Scientist: A tyrosine sits in a loop of this target, a bacterial nucleotidyltransferase domain-containing protein, and a 92-residue helical minibinder gathers around it.

The target: MIDLEEQYISQVREILARHVPACEVRMFGSRVRGTARKYSDIDLAIVGDGPLPDRTVAGLKEAFSESDIPYRVDVVDWRTISPEFRKVIEQQGFEVIGLRVSSQVEGKV

The starting binder: SLALIAANRAAIAIAEGYRAAIDRVKRRLVENGEESPEHQQRAFDQFVRDNPALKEDVIANDPRSLSELYNMLRHPRIRARIALRREEAKLQ

In silico complex, binder last:
């Protein structure tokens, strides 16, 4: 379960659909582990087919900064983080928060 | 309603000032290579000491890092409280 106000979940999903519609997005960290504090950050890993262009990551960070979401949204690129960090996220757990799964994505799962 | 709008705008500006100050502290920690948990904790504690007007919000909301404090100061509920305290201070 995601420990985040529904209005902010909706805004996160809207921004993700606009900027990375073809990517699975994984929320991890305290808001998924059940250890979130009142003003914890939101932690997202973007899963593309390969490393994301720098402009894509920058555009996401800017959109979150300009939104009504009060919590900082940390975005990492799943393909460029260390294998050890990926293992930590997988072992601790994550929730898929992406709004859209294309037929291509569903066909590959 | 006009008074609420003006108070909210003032609170936004005050909160932005605190957030900019937090960003400056965090940038200085990185520039100095002082990114350990202990350095970050000392910086947080010093920031709260240097900004006593935030004391009530820190007690009530219990942020434990500069990042949590930043998020708190962006929350509309907290900006409303800043506005109220500023108006109360003018009456004294």
């Amino acid at each position: 379960m995601i420990d985040l106000e529904e209005q902010y979940i909706s805004q996160v999903r809207e921004i993700l659909a606009r900027h990375v519609p073809a990517c699975e997005v994984r929320m991890f960290g305290s808001r998924v582990r059940g250890t979130a504090r009142k003003y914890s950050d939101i932690d997202l890993a973007i899963v593309g087919d390969g490393p994301l262009p720098d402009r894509t990551v920058a555009g996401l960070k800017e959109a979150f900064s300009e939104s009504d979401i009060p919590y900082r949204v940390d975005v990492v690129d799943w393909r460029t983080i260390s294998p050890e960090f990926r293992k930590v996220i997988e072992q601790q757990g994550f929730e898929v928060i992406g709004l859209r799964v294309s037929s291509q994505v569903e066909g590959k799962v | 309603s006009l008074a609420l709008i003006a108070a909210n705008r003032a609170a936004i500006a005050i909160a932005e000032g605190y957030r900019a100050a937090i960003d400056r502290v965090k940038r200085r920690l990185v520039e100095n290579g002082e990114e350990s948990p202990e350095h970050q904790q000392r910086a947080f504690d010093q920031f709260v000491r240097d900004n006593p007007a935030l004391k009530e919000d820190v007690i009530a909301n219990d942020p434990r890092s500069l990042s949590e404090l930043y998020n708190m100061l962006r929350h509309p509920r907290i900006r409303a409280r800043i506005a109220l305290r500023r108006e109360e201070a003018k009456l004294q």

Colleague: That is the target's Y39, flanked by R37, K38 and D41, with the stretch from F64 to R72 nearby. Every structure and outcome here is computed, and nothing is measured.

Scientist: Edits always name binder residues. What about M72→Y + R74→D, in helix 4?

Colleague: M72 packs against the target's Y39, while R74 touches its P70 and hydrogen-bonds to the backbone at S65, S67 and I69. The modelled interface deteriorates sharply, leaving no reliable pose. Aspartate cannot donate those bonds, a plausible cause, though the tyrosine may contribute.

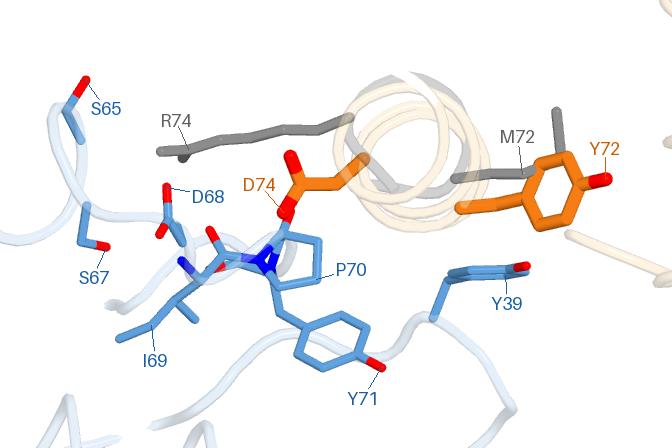
M72→Y + R74→D on the earlier pose near target Y39, S65 and S67 to Y71, with old side chains gray, new ones orange and target residues blue. Only one of the repeated predictions is pictured each time, with dashes for its possible hydrogen bonds; some don't hold up in repeat predictions, and the text doesn't count them.

Scientist: And R64→D + E68→F?

Colleague: Both touch the target's R37: R64 from a loop, despite their like charges, and E68 from helix 4, through a salt bridge. E68 also contacts Y39. The pair is predicted to be very harmful. No convincing placement remains, perhaps because phenylalanine cannot keep the bridge.

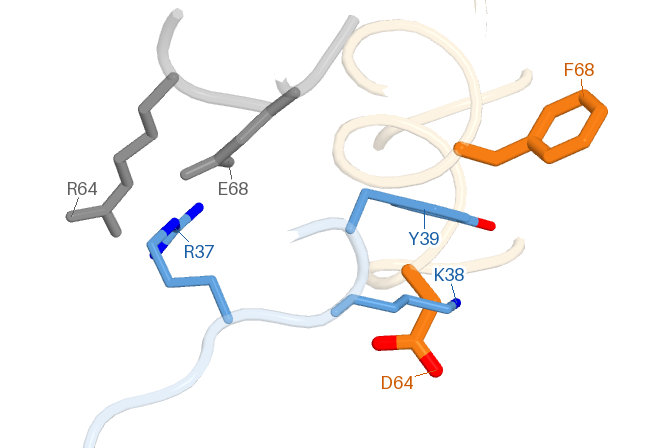
R64→D + E68→F on the earlier pose, beside target R37, K38 and Y39.

Scientist: How does R64→Y + R77→G fare?

Colleague: R64 leans on the target's R37; R77, in helix 4, hydrogen-bonds to Y39 near K38. Here the modelled interface deteriorates badly, and the pose becomes uncertain. Relieving like charges evidently isn't enough, and glycine may loosen the helix.

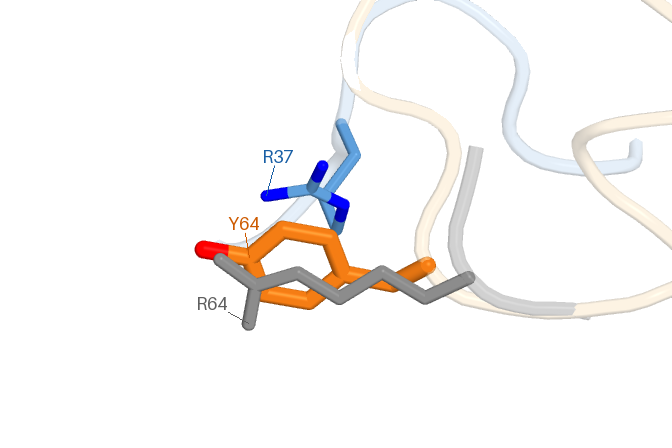
R64→Y beside target R37.

Scientist: Suppose we take D62→H + E68→P.

Colleague: Loop residue D62, like E68, forms a salt bridge with the target's R37, and adds a backbone hydrogen bond. The predicted harm is large, with no trustworthy pose. That arginine loses both acidic partners, and proline may distort helix 4.

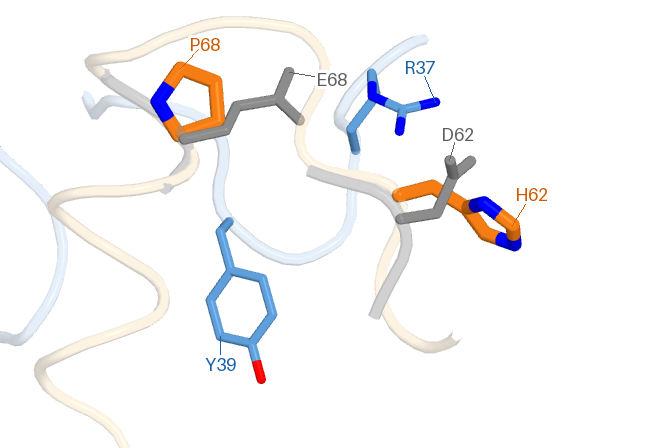
D62→H + E68→P on the earlier pose, beside target R37 and Y39.

Scientist: What about E34→Q + I78→V?

Colleague: E34, in a loop, has no lasting target contact, and I78, in helix 4, grazes Y39. The modelled interface improves, making this the current lead. The new residues touch no more than the old, and hydrogen bonds vanish from binder N61 to K38, binder S67 to D41 and binder R77 to Y39. The contacts don't explain the gain.

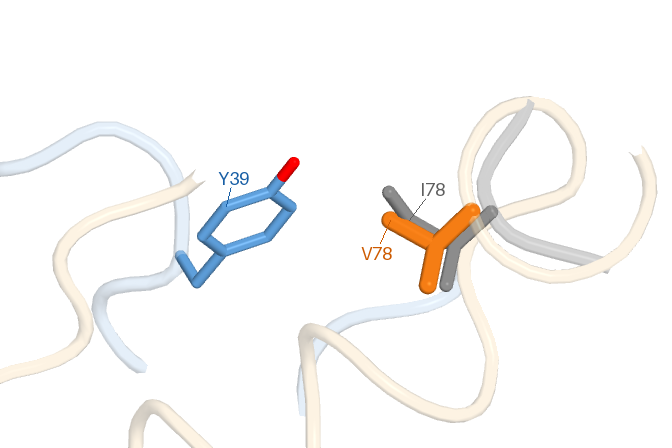
I78→V beside target Y39.

Scientist: On that lead, V25→T + P63→V?

Colleague: Neither V25, in helix 1, nor the loop's P63 holds the target. Together the edits are predicted to be very harmful. V63 reaches the target's Y39 and binder N61 regains K38, but binder H75 loses its packing on Y71. A shifted fit is possible.

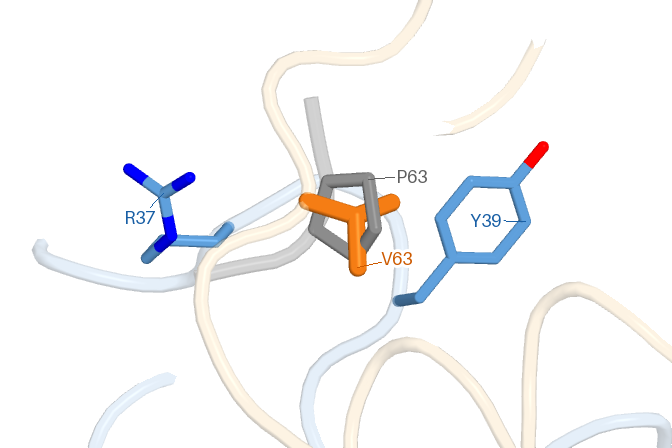
P63→V near target R37 and Y39.

Scientist: And A10→R + R19→M?

Colleague: Both positions lie in helix 1, without steady target contact. The modelled interface deteriorates. The replacements make no contact either, so any cause is presumably indirect.

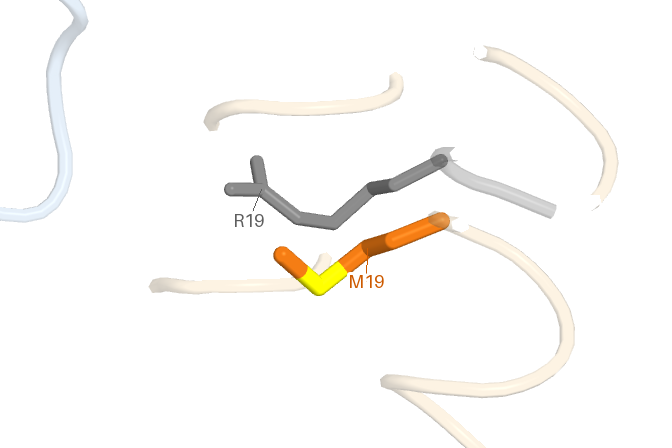
R19→M, with no target residue close enough to draw.

Scientist: What if it's R19→M + K55→R?

Colleague: K55, in helix 3, is also clear of the target. This pairing is predicted to be harmful. Binder N61 and S67 recover their hydrogen bonds to K38 and D41, so extra bonds alone don't make a better design.

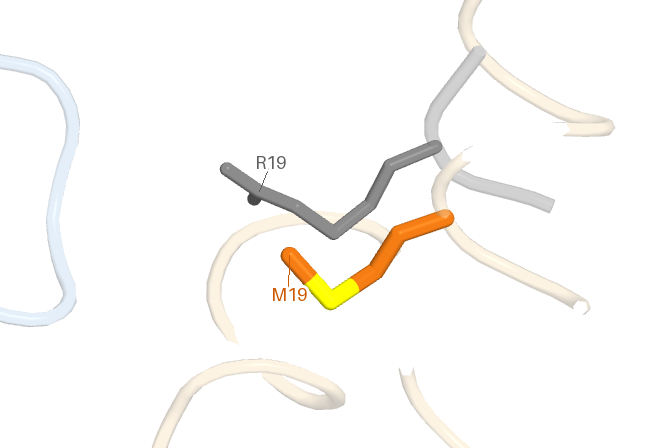
R19→M, with no target residue in drawing range.

Scientist: How about I59→E + P63→V?

Colleague: Neither I59, in helix 3, nor P63 has a steady target partner. The modelled interface deteriorates severely, and the binder finds no dependable position. Replacing a hydrophobic residue with a charge might unsettle the fold.

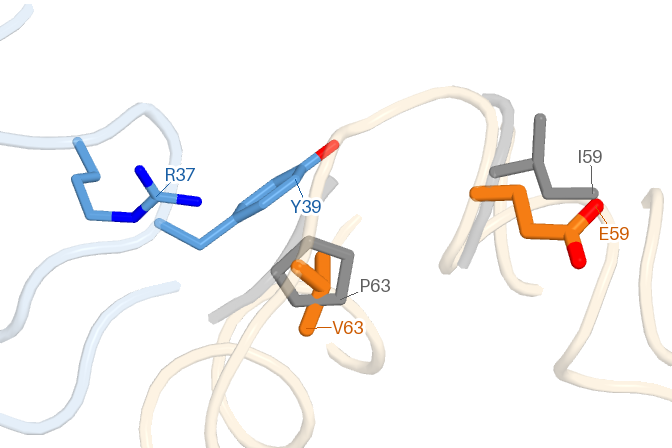
I59→E + P63→V near target R37 and Y39.

Scientist: What happens with R64→Y + R74→F?

Colleague: R64 rests on the target's R37, and R74 bonds to the backbone between S65 and I69. Predicted harm is severe, with no credible pose. A phenyl ring offers that backbone no donors, though R64→Y could share the blame.

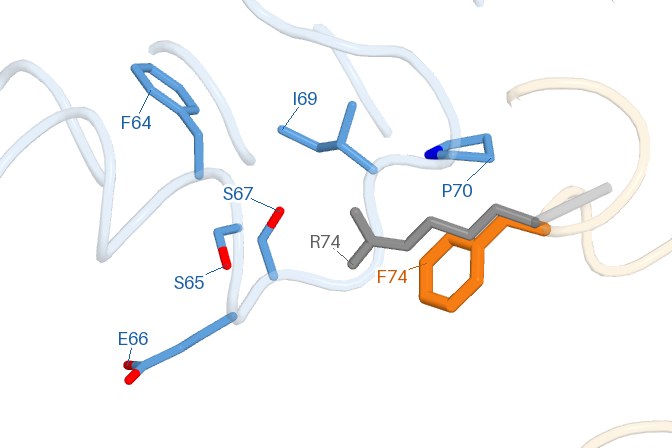
R74→F near target F64 to S67, I69 and P70.

Scientist: And S67→K + R74→K?

Colleague: The binder's S67, in helix 4, only brushes Y39 and D41; R74 holds the target backbone. The modelled interface deteriorates, though less drastically. K67 forms a salt bridge with D41, while K74 keeps the backbone bonds and packs on I69 and P70. Lysine may be a partial substitute for arginine's broader hydrogen-bonding head, but the edits aren't separated.

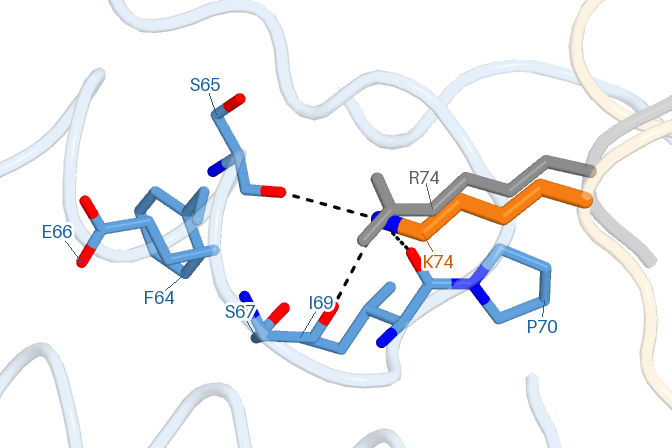
R74→K near target F64 to S67, I69 and P70.

Scientist: What does V25→T + P76→A do?

Colleague: Neither V25 nor P76, in helix 4, contacts the target steadily. The pair is predicted to be helpful and joins the current lead. The new residues stay out of contact, but binder R74 adds a bond to the backbone of F64 and packs on S65 and Y71. Removing proline may let the helix seat better, although T25 could matter too.

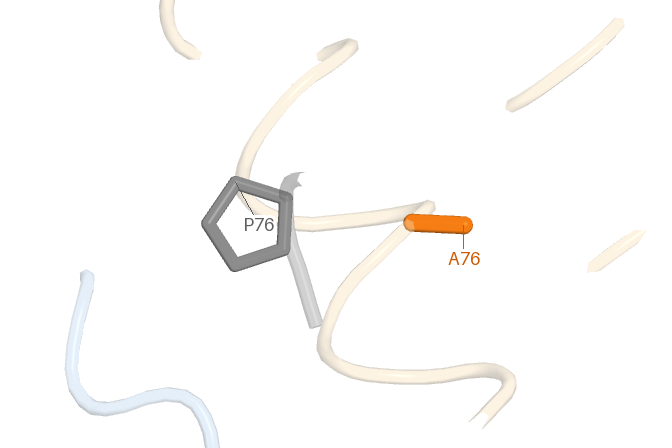
P76→A, with the old binder laid onto the new pose and no target residue close enough to draw.

Scientist: From there, S67→E + R85→K?

Colleague: Binder S67 skims the target's Y39 and D41, and R85, further along helix 4, forms a salt bridge with D68. The modelled interface deteriorates greatly. E67 presses against D41, acid against acid, K85 hardly reaches D68, and binder I82 loses D68 too. Repulsion and the lost bridge may both count.

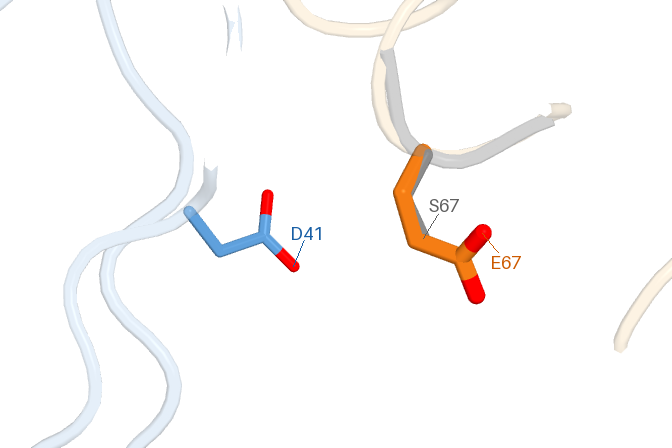
S67→E beside target D41.

Scientist: And E68→S + I82→M?

Colleague: Binder E68 contacts the target's R37 and Y39, while I82, in helix 4, packs on its D68. These edits are predicted to be very harmful, and no firm pose emerges. Serine is short and uncharged, so the missing salt bridge is again a suspect.

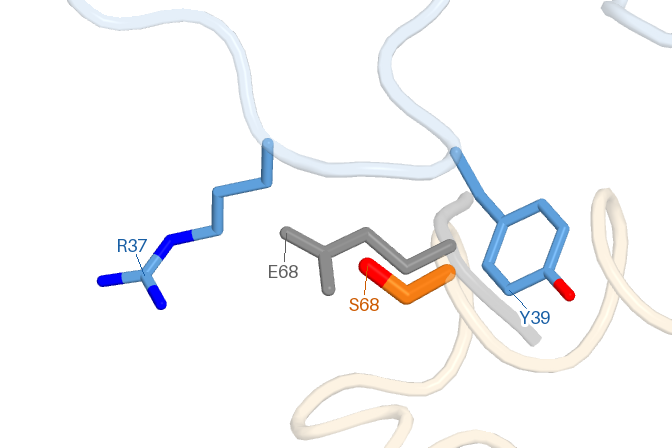
E68→S beside target R37 and Y39.

Scientist: What about R19→I + R85→Y?

Colleague: R19 has no steady partner, whereas R85 pairs with the target's D68. The modelled interface deteriorates heavily, losing any clear pose. Tyrosine cannot supply the positive charge, which may matter, though I19 isn't ruled out.

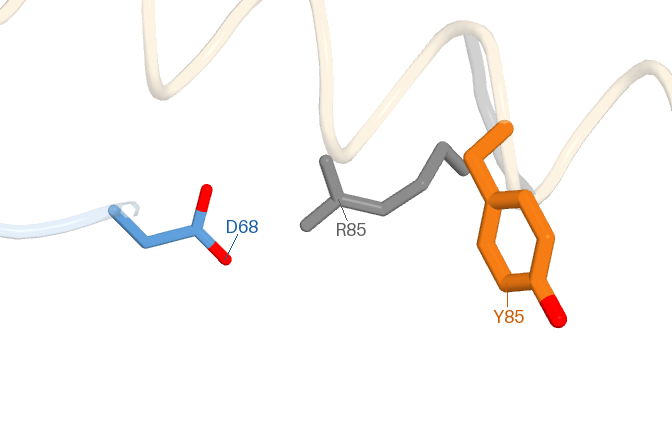
R85→Y on the earlier pose, beside target D68.

Scientist: And R19→M + P63→V?

Colleague: Neither old residue holds the target. The modelled interface improves, and this becomes the current lead. M19 stays out of contact, V63 packs on the target's Y39, and binder Y70 gains a hydrogen bond to R72, while binder R81 loses its links to S67 and D68. Both edits appeared in poorer variants, one already showing that valine contact, so the benefit seems to depend on the surrounding sequence.

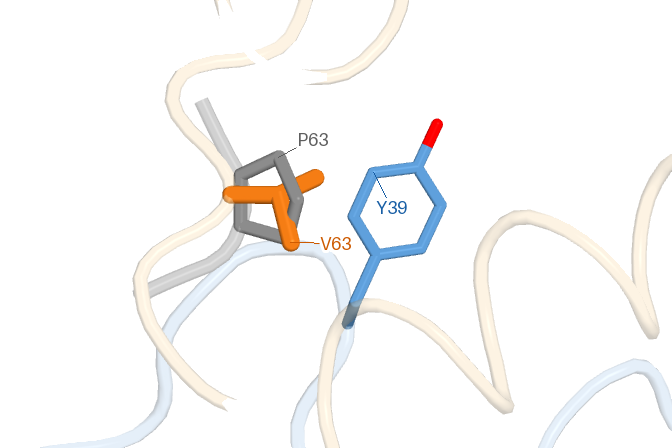
P63→V beside target Y39.

Scientist: How does N61→W + M72→F do?

Colleague: N61, in helix 3, hydrogen-bonds to the target's Y39, and both residues pack against it. The pair is predicted to be harmless, with no clear gain, so the current lead stays. W61 lies against K38, F72 still covers Y39, and binder Y70 loses its bond to R72. The new packing may offset the lost bonds.

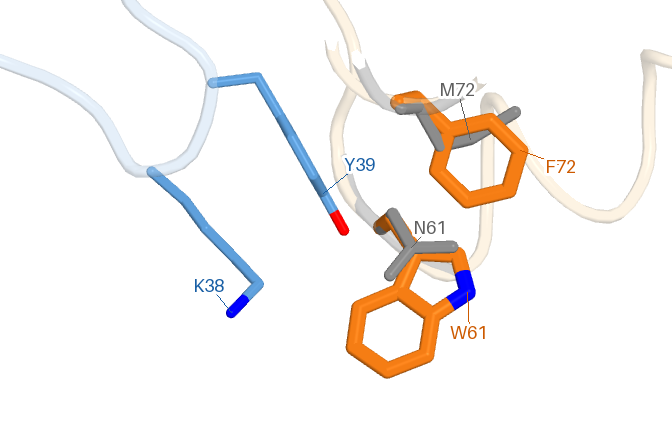
N61→W + M72→F beside target K38 and Y39.

Scientist: And Y70→I + I82→M?

Colleague: Binder Y70, in helix 4, packs on and hydrogen-bonds to the target's R72; I82 touches D68. The modelled interface deteriorates sharply. Neither replacement keeps contact, and binder R74 loses F64 and S65, though N61 regains K38. Since the previous variant tolerates losing Y70's hydrogen bond, lost packing seems the likelier cause.

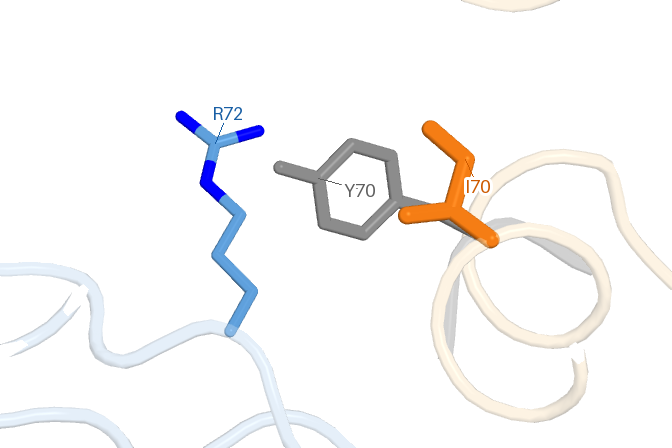
Y70→I beside target R72.

Scientist: So which design is best overall?

Colleague: The one carrying R19→M + V25→T + E34→Q + P63→V + P76→A + I78→V. Its modelled interface improves greatly on the start and is predicted with confidence.

Its sequence: SLALIAANRAAIAIAEGYMAAIDRTKRRLVENGQESPEHQQRAFDQFVRDNPALKEDVIANDVRSLSELYNMLRHARVRARIALRREEAKLQ

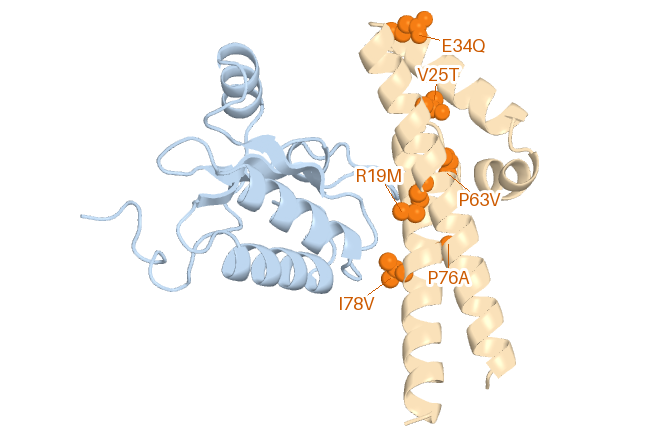
The final complex, with the target pale blue, the binder pale orange and side chains that differ from the start as orange spheres.

Scientist: What does this target want from a binder?

Colleague: The predictions favor acids at binder positions 62 and 68 facing the target's R37, and close packing around its Y39 from V63, N71, H75 and methionine or phenylalanine at 72. Binder N71 also hydrogen-bonds to D41 and the target backbone, though no variant alters it. They favor arginine at 74 for the backbone from F64 to I69, tyrosine at 70 against the target's R72, and I82 and R85 at its D68, with V78 packing on D68 and P70.

They disfavor an acid at binder 67 facing D41, an acid or aromatic at 74, removing the charge at 68, and replacing R64 just because it neighbors a like charge. Since edits come in pairs, these remain inferences. The predicted gains come from keeping those main contacts while changing residues that had little or no contact with the target.